The target is a phage head-tail adaptor: MPGEITLIEQINDTETEETTIFCEVDSITQSEFEAAGQKDIKPSYKFTVWSFEYNDQTEVEYCGQRLTIYRTYQRPNEERIELYAEKRLGRR

The starting binder is an antibody Fv: VH: QVQLVQSGAEVKKPGASVKVSCKAFGYTFTTYTIHWVRQAPGQGLEWVGWINPKKGKTNYAQKFQGRVTMTRDTSISTAYMELSRLRSDDTAVYYCARMTMSIGAFGIWGQGTMVTVSS VL: DIQMTQSPSSVSASVGDRVTIACRASESVNFYLNWYQQRPGKAPQLLIYAADRLESGVPSRFSGSGSGTDFTLTINSLQPEDFATYYCQQIRTLPFTFGGGTKLEIK

Computed backbone of the complex, before any changes:
């Protein structure tokens, strides 16, 4: 479904650069995550964005949640890139 | 206000080159891609390519590969498109447009630059 | 490349009429479909993005519908300023491609 995300780049201790981009949003089921034997449920998403709008950020905000991009994948016959993001697990 | 302002009309002979500029105002130039689109007189719109101003990366439509070069100068917030080995069917208005990232569309367009190629 | 076919190529209508313009893609473009209005001598202006979302400042008499391969732009109760050429554009796959345009003329 169409949506938007805000990509976040930390410039220094007090400054970030934020860029809001158009994306396709898909929620990811726990099945990929549960193959590792974990019981906890956490938000996990796939964001499909234009590769030319993505500048290697590792953090994203979506619907008020801060997520960490843990994997990217570019589809073979498209100029879009898939960003796989989850809530920060060890950030307590 | 956000706007893109392009260089003036050009008249060229076949075989020459043309370089069109597109200066950005009112936003951070490096955060949005610039796309180039042309329109021959009385015809529809044709995408030429894009440049990412932050990294300078480009992508060109295949029919322009080898003849088009897109560059930018971030110090003056300006993108450029150069088309070489001009021929009469390159006569068109050339537009720059900004991809408006939150909507996935060309929300901001330059005013256009007429390039006329005639012997 | 994805071919975009618009129909009709031109239409004559009167102020107050309802007009529909069709755009068909040669393969699915999902929701990656935009509509632009171009008045003579002017740059295109965005009307609709993501198939059915109205750009800020565009009058509500404009609406978009469709997904996949078949899309429609509808203009309800035409106004004098609506006589222009309309283009659809797919942005699913490079190269981005436009429909051939539909010229809307006063009857």
């Amino acid at each position: 479904m169409p949506g938007e995300i805000t990509l976040i780049e930390q410039i220094n201790d007090t400054e970030t650069e934020e860029t809001t981009i158009f994306c396709e949003v898909d929620s990811i089921t726990q099945s990929e995550f549960e193959a590792a034997g974990q019981k906890d449920i956490k938000p996990s998403y796939k964001f499909t964005v234009w590769s030319f709008e993505y500048n290697d950020q590792t953090e994203v905000e979506y619907c008020g949640q801060r997520l960490t991009i843990y994997r990217t994948y570019q589809r073979p016959n498209e100029e879009r890139i898939e960003l796989y993001a989850e809530k920060r697990l060890g950030r307590r | 206000q956000v706007q893109l302002v392009q260089s003036g009309a050009e008249v060229k002979k076949p075989g020459a080159s043309v370089k069109v500029s597109c200066k950005a105002f009112g936003y951070t130039f490096t955060t949005y891609t610039i796309h180039w689109v042309r329109q021959a007189p009385g015809q529809g719109l044709e995408w030429v390519g894009w440049i990412n101003p932050k990294k300078g990366k480009t992508n060109y439509a295949q029919k322009f590969q080898g003849r088009v070069t897109m560059t930018r100068d971030t110090s003056i917030s300006t993108a450029y498109m150069e088309l070489s080995r001009l021929r009469s069917d390159d006569t068109a208005v050339y537009y720059c447009a900004r991809m408006t990232m939150s909507i996935g569309a060309f929300g901001i367009w330059g005013q256009g630059t007429m390039v006329t190629v005639s012997s | 490349d994805i071919q975009m076919t618009q129909s009709p190529s031109s239409v004559s209508a009167s102020v107050g009429d309802r007009v529909t313009i069709a755009c068909r893609a040669s393969e699915s473009v999902n929701f990656y479909l935009n509509w632009y209005q171009q008045r003579p001598g002017k740059a295109p202006q965005l009307l609709i993005y993501a198939a059915d979302r109205l750009e800020s400042g565009v009058p509500s008499r404009f609406s978009g519908s469709g997904s996949g391969t078949d899309f429609t732009l509808t203009i309800n109760s035409l106004q004098p300023e609506d006589f222009a050429t309309y283009y659809c554009q797919q942005i699913r796959t490079l190269p981005f491609t436009f429909g051939g345009g539909t010229k809307l003329e006063i009857k």

However plausible they seem, all structures and binding effects here are computed, not measured.

The first candidate is H:p.Ser102Gly + L:p.Ile91Glu (H: and L: mark the binder's heavy and light chains, each numbered sequentially; target residues have no prefix). H:Ser102, in CDR-H3, only grazes Glu4 and Thr20 to Phe22, while L:Ile91, in CDR-L3, brushes Trp50 and Arg80. Predicted binding is much stronger, and this becomes the running best. H:Gly102 makes a backbone-to-backbone hydrogen bond with Thr20, and L:Glu91 hydrogen-bonds to Trp50 and, through its backbone, to Arg80. H:Tyr32 also engages Thr19 and Thr20, while H:Met101 gives up its backbone bond to Phe22. Glycine may let the loop fit closer to the target strand, though either mutation could supply the gain.

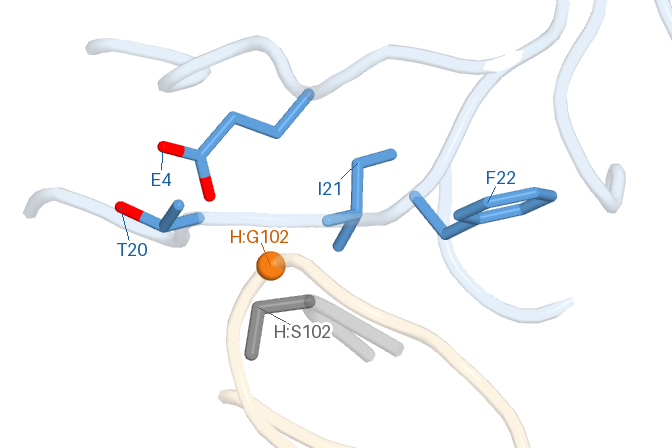
H:p.Ser102Gly beside Glu4 and Thr20 to Phe22, with the old side chain gray, the new residue orange and target residues blue. Dashes in these pictures mark polar contacts in a single prediction; a bond that most other predictions lack is treated as absent in the text.

Next comes H:p.Tyr32Asn + L:p.Thr93Ile. In CDR-H1, H:Tyr32 rests against Thr19 and hydrogen-bonds to the Thr20 backbone; L:Thr93 hardly reaches Trp50. Predicted affinity falls, so the pair is dropped. H:Asn32 merely skims Thr19 and Glu53, and L:Ile93 stays peripheral. Asparagine is probably too short to replace the ring and its hydroxyl.

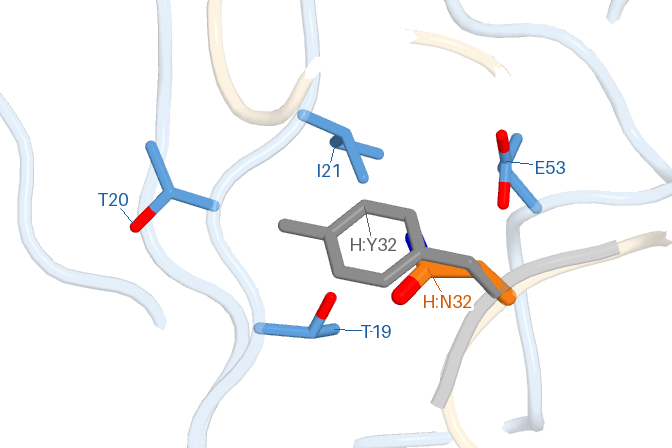
H:p.Tyr32Asn with target Thr19, Thr20, Ile21 and Glu53.

In H:p.Thr31Gly + L:p.Tyr32Ile, the threonine being replaced lies against Glu17 and Thr19. The tyrosine, in CDR-L1, contacts Phe22 and Arg80 and hydrogen-bonds to Glu24. The pair is expected to hurt badly and is discarded. Both new residues make only glancing contact, and hydrogen bonds from H:Thr33 to Glu53 and from L:Glu91 to Arg80 disappear, suggesting that the disturbance spreads beyond the mutated sites.

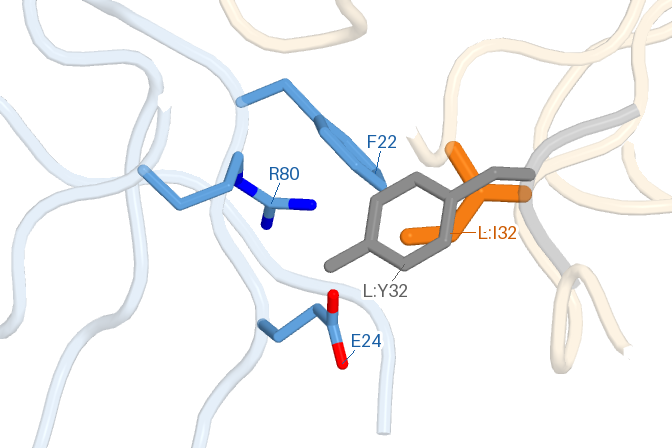
L:p.Tyr32Ile with target Phe22, Glu24 and Arg80.

H:p.Thr28Val + H:p.Asn52Arg changes a threonine at the fringe of Glu17 and a CDR-H2 asparagine that hydrogen-bonds to Asn55 and the Phe52 backbone. Predicted binding is reduced, and the running best stands. H:Arg52 keeps those bonds and also reaches the Tyr54 backbone, but L:Glu91 loses Trp50 and H:Thr33 loses its backbone bond to Glu53. Losses elsewhere may outweigh the local gain.

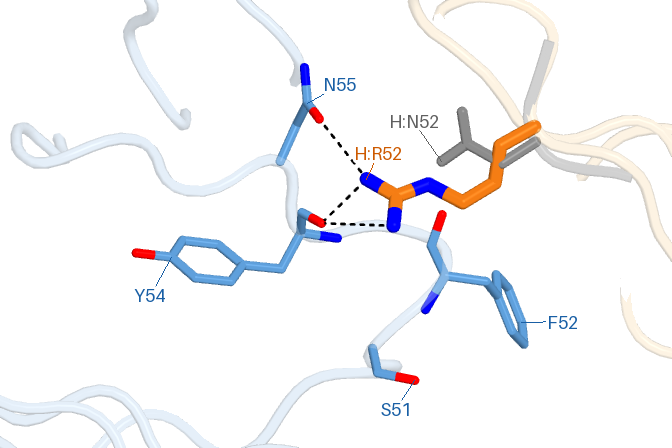
H:p.Asn52Arg with target Phe52, Tyr54 and Asn55.

Consider H:p.Thr33Ile + L:p.Arg53Asn. H:Thr33 sits against Phe52 and hydrogen-bonds to its backbone and to Glu53; L:Arg53, in CDR-L2, leans on Pro2. This candidate comes out far behind in the prediction. H:Ile33 retains only the Phe52 packing, L:Asn53 has no stable partner, and H:Tyr32 leaves Thr19 and Thr20. Perhaps the bulkier isoleucine displaces CDR-H1 while leaving Glu53 without a replacement partner.

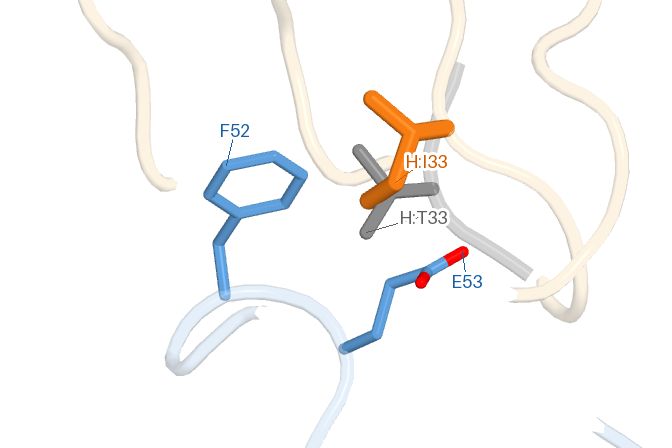
H:p.Thr33Ile with target Phe52 and Glu53.

H:p.Thr31Tyr + L:p.Tyr32Asn puts a ring where threonine meets Glu17 and Thr19, and removes the ring that meets Phe22, Glu24 and Arg80. Predicted binding is far weaker, and neither mutation is kept. The complex cannot be modelled with confidence, so contacts offer no explanation.

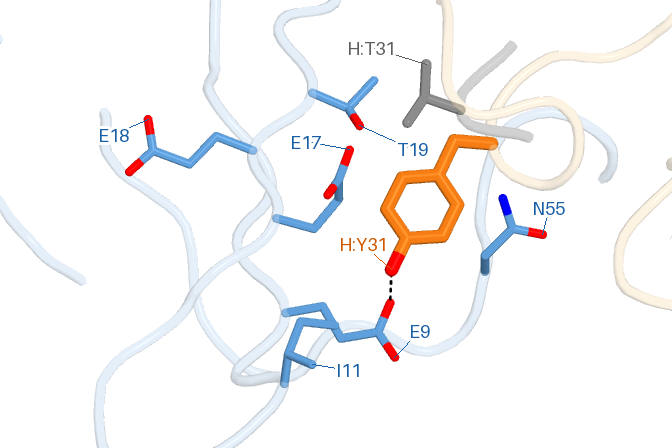
The site of H:p.Thr31Tyr, with target residues including Glu9, Glu17 and Thr19.

With H:p.Thr28Val + L:p.Tyr32His, the threonine grazing Glu17 loses its hydroxyl, and a smaller ring faces Phe22, Glu24 and Arg80. Predicted affinity falls sharply, leaving the running best in place. H:Val28 loses touch with the target. L:His32 hydrogen-bonds to Glu24 and Arg80 but no longer covers Phe22. Although L:Glu91 gains a salt bridge to Arg80, H:Thr33 loses its hydrogen bonds to Phe52 and Glu53, which may be the greater cost.

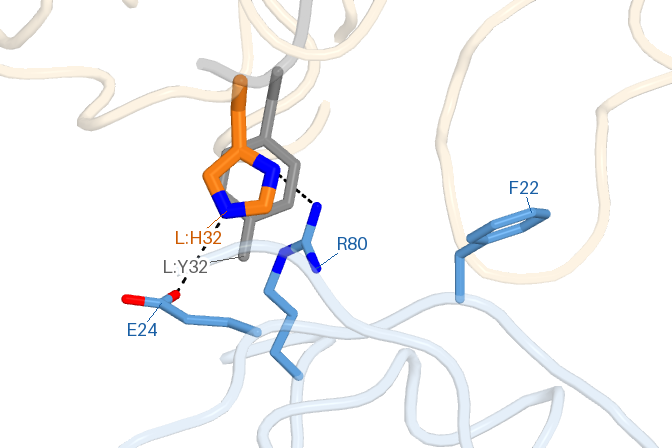
L:p.Tyr32His with target Phe22, Glu24 and Arg80.

The candidate H:p.Gly102Lys + L:p.Phe96Ile alters the glycine paired with the Thr20 backbone and a CDR-L3 ring lying against Trp50 and Phe52. It is expected to hurt greatly and is set aside. H:Lys102 loses the backbone bond, L:Ile96 makes no lasting contact, and L:Glu91 lets go of Trp50. Crowding at the strand and lost aromatic packing are both plausible causes.

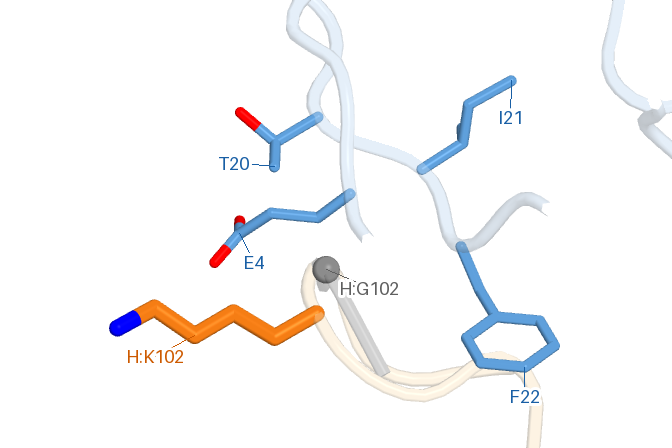
H:p.Gly102Lys with target Glu4, Thr20 and Phe22.

Now take H:p.Thr33Ala + H:p.Met99Arg. The threonine hydrogen-bonds to Glu53 and the Phe52 backbone, and the methionine, in CDR-H3, contacts Trp50 and Phe52. Predicted binding is improved, and both mutations enter the running best. H:Ala33 keeps only its Phe52 packing, while H:Arg99 lies along Phe52 and forms a salt bridge with Glu53. A charged partner for Glu53 probably more than repays the lost threonine bonds.

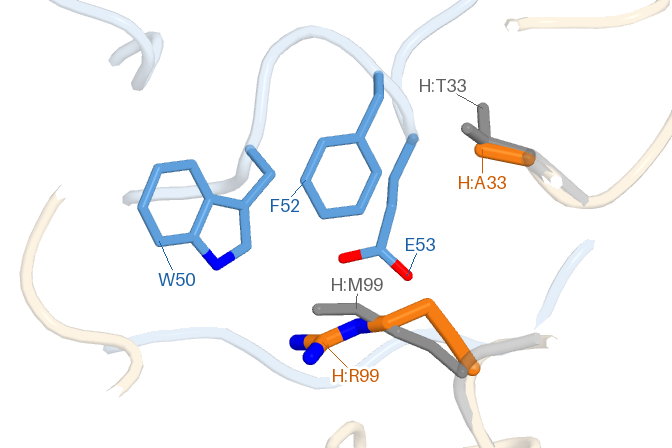
H:p.Thr33Ala + H:p.Met99Arg with target Trp50, Phe52 and Glu53.

L:p.Tyr32Ser + L:p.Arg53Ser trims the tyrosine contacting Phe22, Glu24 and Arg80, along with the arginine that now both touches Pro2 and hydrogen-bonds to its backbone. Predicted binding is essentially unchanged, and the running best stays. Neither serine holds a contact, and L:Phe31 slips off Met1, Pro2 and Phe22. The contacts do not explain this tolerance, which cautions against blaming earlier losses on removal of L:Tyr32 alone.

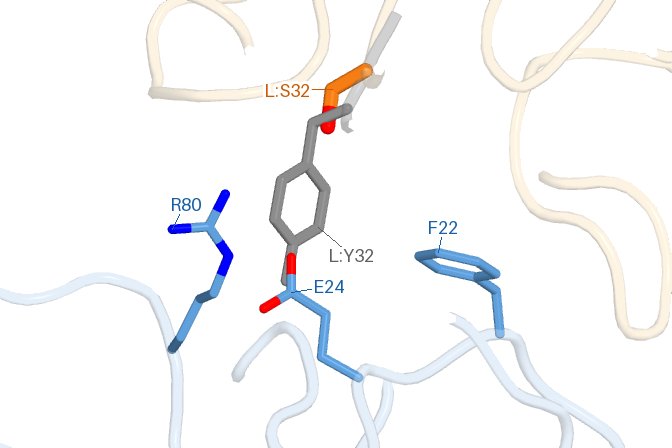
L:p.Tyr32Ser with target Phe22, Glu24 and Arg80.

H:p.Arg99Lys + H:p.Ile103Met exchanges the arginine engaging Phe52 and Glu53, and a CDR-H3 isoleucine that just reaches Phe22. In the prediction, the pair comes out far behind. H:Lys99 still meets Phe52 but forms no salt bridge, H:Met103 remains marginal, and some packing on Pro2, Phe22 and Asn55 is lost elsewhere. Positive charge alone seems insufficient; arginine's reach and broad guanidinium group may be what suit Glu53.

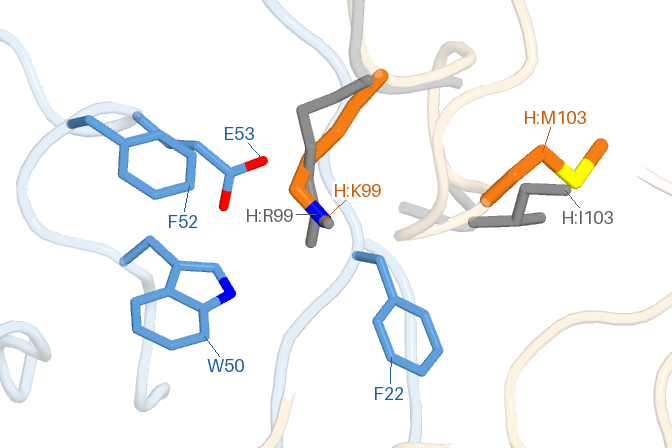
H:p.Arg99Lys + H:p.Ile103Met with target Phe22, Phe52 and Glu53.

Also in CDR-H3, H:p.Met101Ala + H:p.Ile103Ser shortens a methionine resting on Thr20 and the isoleucine near Phe22. Predicted affinity rises, making this the running best. The new residues only brush those same neighbours, H:Arg99 adds packing against Glu53, and H:Lys54 loses a salt bridge to Glu17. Smaller side chains may help the loop settle, but the contacts give little explanation.

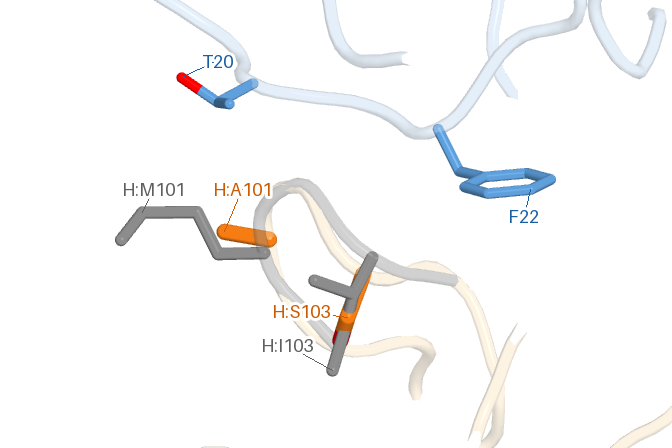
H:p.Met101Ala + H:p.Ile103Ser with target Thr20 and Phe22.

In H:p.Tyr32Val + L:p.Ala50Asp, the original tyrosine holds Thr19 and the Thr20 backbone, and the CDR-L2 alanine nestles against Pro2 and Phe22. Predicted binding is greatly reduced, so neither mutation is retained. H:Val32 disengages, L:Asp50 scarcely meets Phe22, and the bond from H:Gly102 to Thr20 disappears. Valine probably cannot reach the strand, and aspartate may be unwelcome on a nonpolar patch.

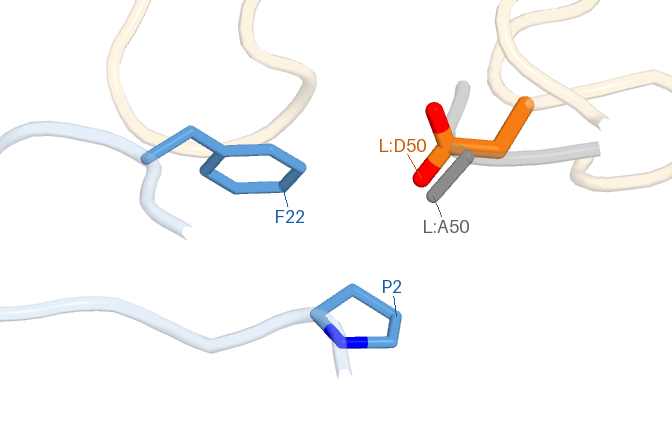
L:p.Ala50Asp with target Pro2 and Phe22.

H:p.Arg99Glu + H:p.Gly102Glu replaces the salt-bridge partner of Glu53 and the backbone partner of Thr20. Predicted affinity falls steeply, and the candidate is dropped. No reliable bound structure emerges, so repulsion from Glu53 and crowding near Thr20 remain chemical conjectures.

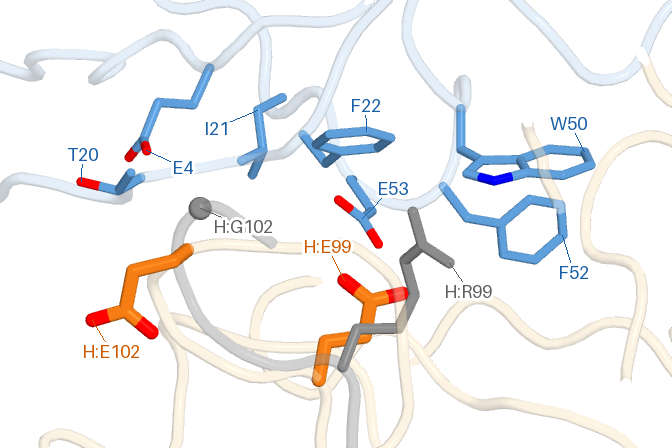
The sites of H:p.Arg99Glu + H:p.Gly102Glu, with target residues including Thr20, Phe52 and Glu53.

Turn to H:p.Trp50Leu + L:p.Leu94Trp. The binder's H:Trp50 contacts Phe52, and L:Leu94 contacts the target's Trp50 and Glu79. Predicted binding is about the same, and the running best is retained. H:Leu50 still meets Phe52, while L:Trp94 keeps the old contacts, adds Phe52 and hydrogen-bonds to the Asn77 backbone. H:Lys57 also gains a salt bridge to Glu78. The added ring may simply offset the one removed.

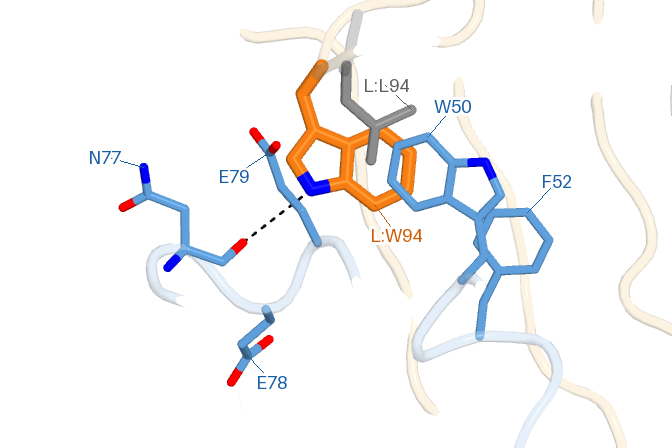
L:p.Leu94Trp with target Trp50, Phe52, Asn77 and Glu79.

H:p.Asn59Asp + H:p.Arg99Gly changes a CDR-H2 asparagine hydrogen-bonded to Glu79 and the arginine that holds Phe52 and Glu53. Predicted binding is much weaker, and the pair is not carried forward. H:Asp59 puts a negative charge beside Glu79, H:Gly99 has no stable contact, and H:His35 and L:Phe96 both leave Phe52. Repulsion probably compounds the loss of the salt bridge.

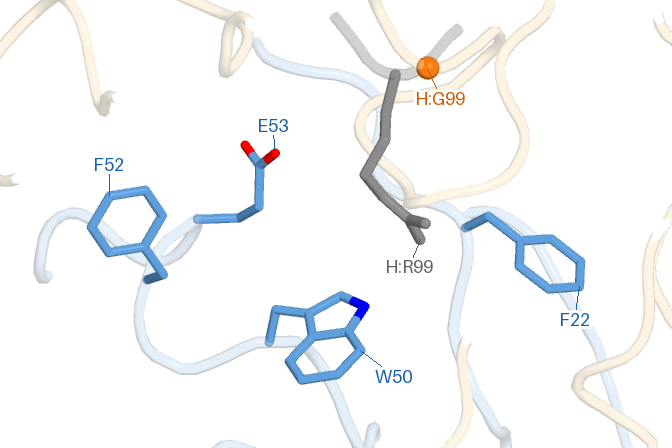
H:p.Arg99Gly with target Phe22, Trp50, Phe52 and Glu53.

The overall best carries H:p.Thr33Ala + H:p.Met99Arg + H:p.Met101Ala + H:p.Ser102Gly + H:p.Ile103Ser + L:p.Ile91Glu. Its interface is confidently modelled, and its predicted binding is far stronger than that of the starting design.

Its sequence is: VH: QVQLVQSGAEVKKPGASVKVSCKAFGYTFTTYAIHWVRQAPGQGLEWVGWINPKKGKTNYAQKFQGRVTMTRDTSISTAYMELSRLRSDDTAVYYCARRTAGSGAFGIWGQGTMVTVSS VL: DIQMTQSPSSVSASVGDRVTIACRASESVNFYLNWYQQRPGKAPQLLIYAADRLESGVPSRFSGSGSGTDFTLTINSLQPEDFATYYCQQERTLPFTFGGGTKLEIK

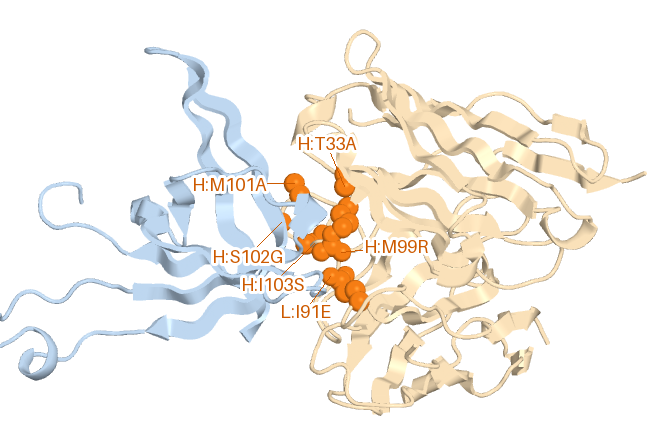
The whole final complex, with the target pale blue, the binder pale orange and side chains that differ from the start as orange spheres.

The predictions favor a binder that surrounds the target's Phe52 and pairs with Glu53. H:Arg99 does both, with packing support from a small H:Ala33 and the rings of H:His35, H:Trp50 and L:Phe96. At the Thr20 strand, they favor backbone pairing through H:Gly102, a long hydrogen-bonding aromatic at H:Tyr32, and small residues at H:101 and H:103. Around these sites, the preferred design offers polar partners (L:Glu91 for Trp50, H:Asn52 for Asn55 and H:Asn59 for Glu79) and a small nonpolar L:Ala50 for Pro2 and Phe22. The role of L:Tyr32 is less certain, since a candidate with serine there holds level.

The predictions disfavor candidates with lysine, glutamate or glycine at H:99, long charged side chains at H:102, shorter ones at H:32, isoleucine at H:33, or aspartate facing Glu79 or Phe22. Because every candidate pairs its mutations, these preferences for single positions remain inferences.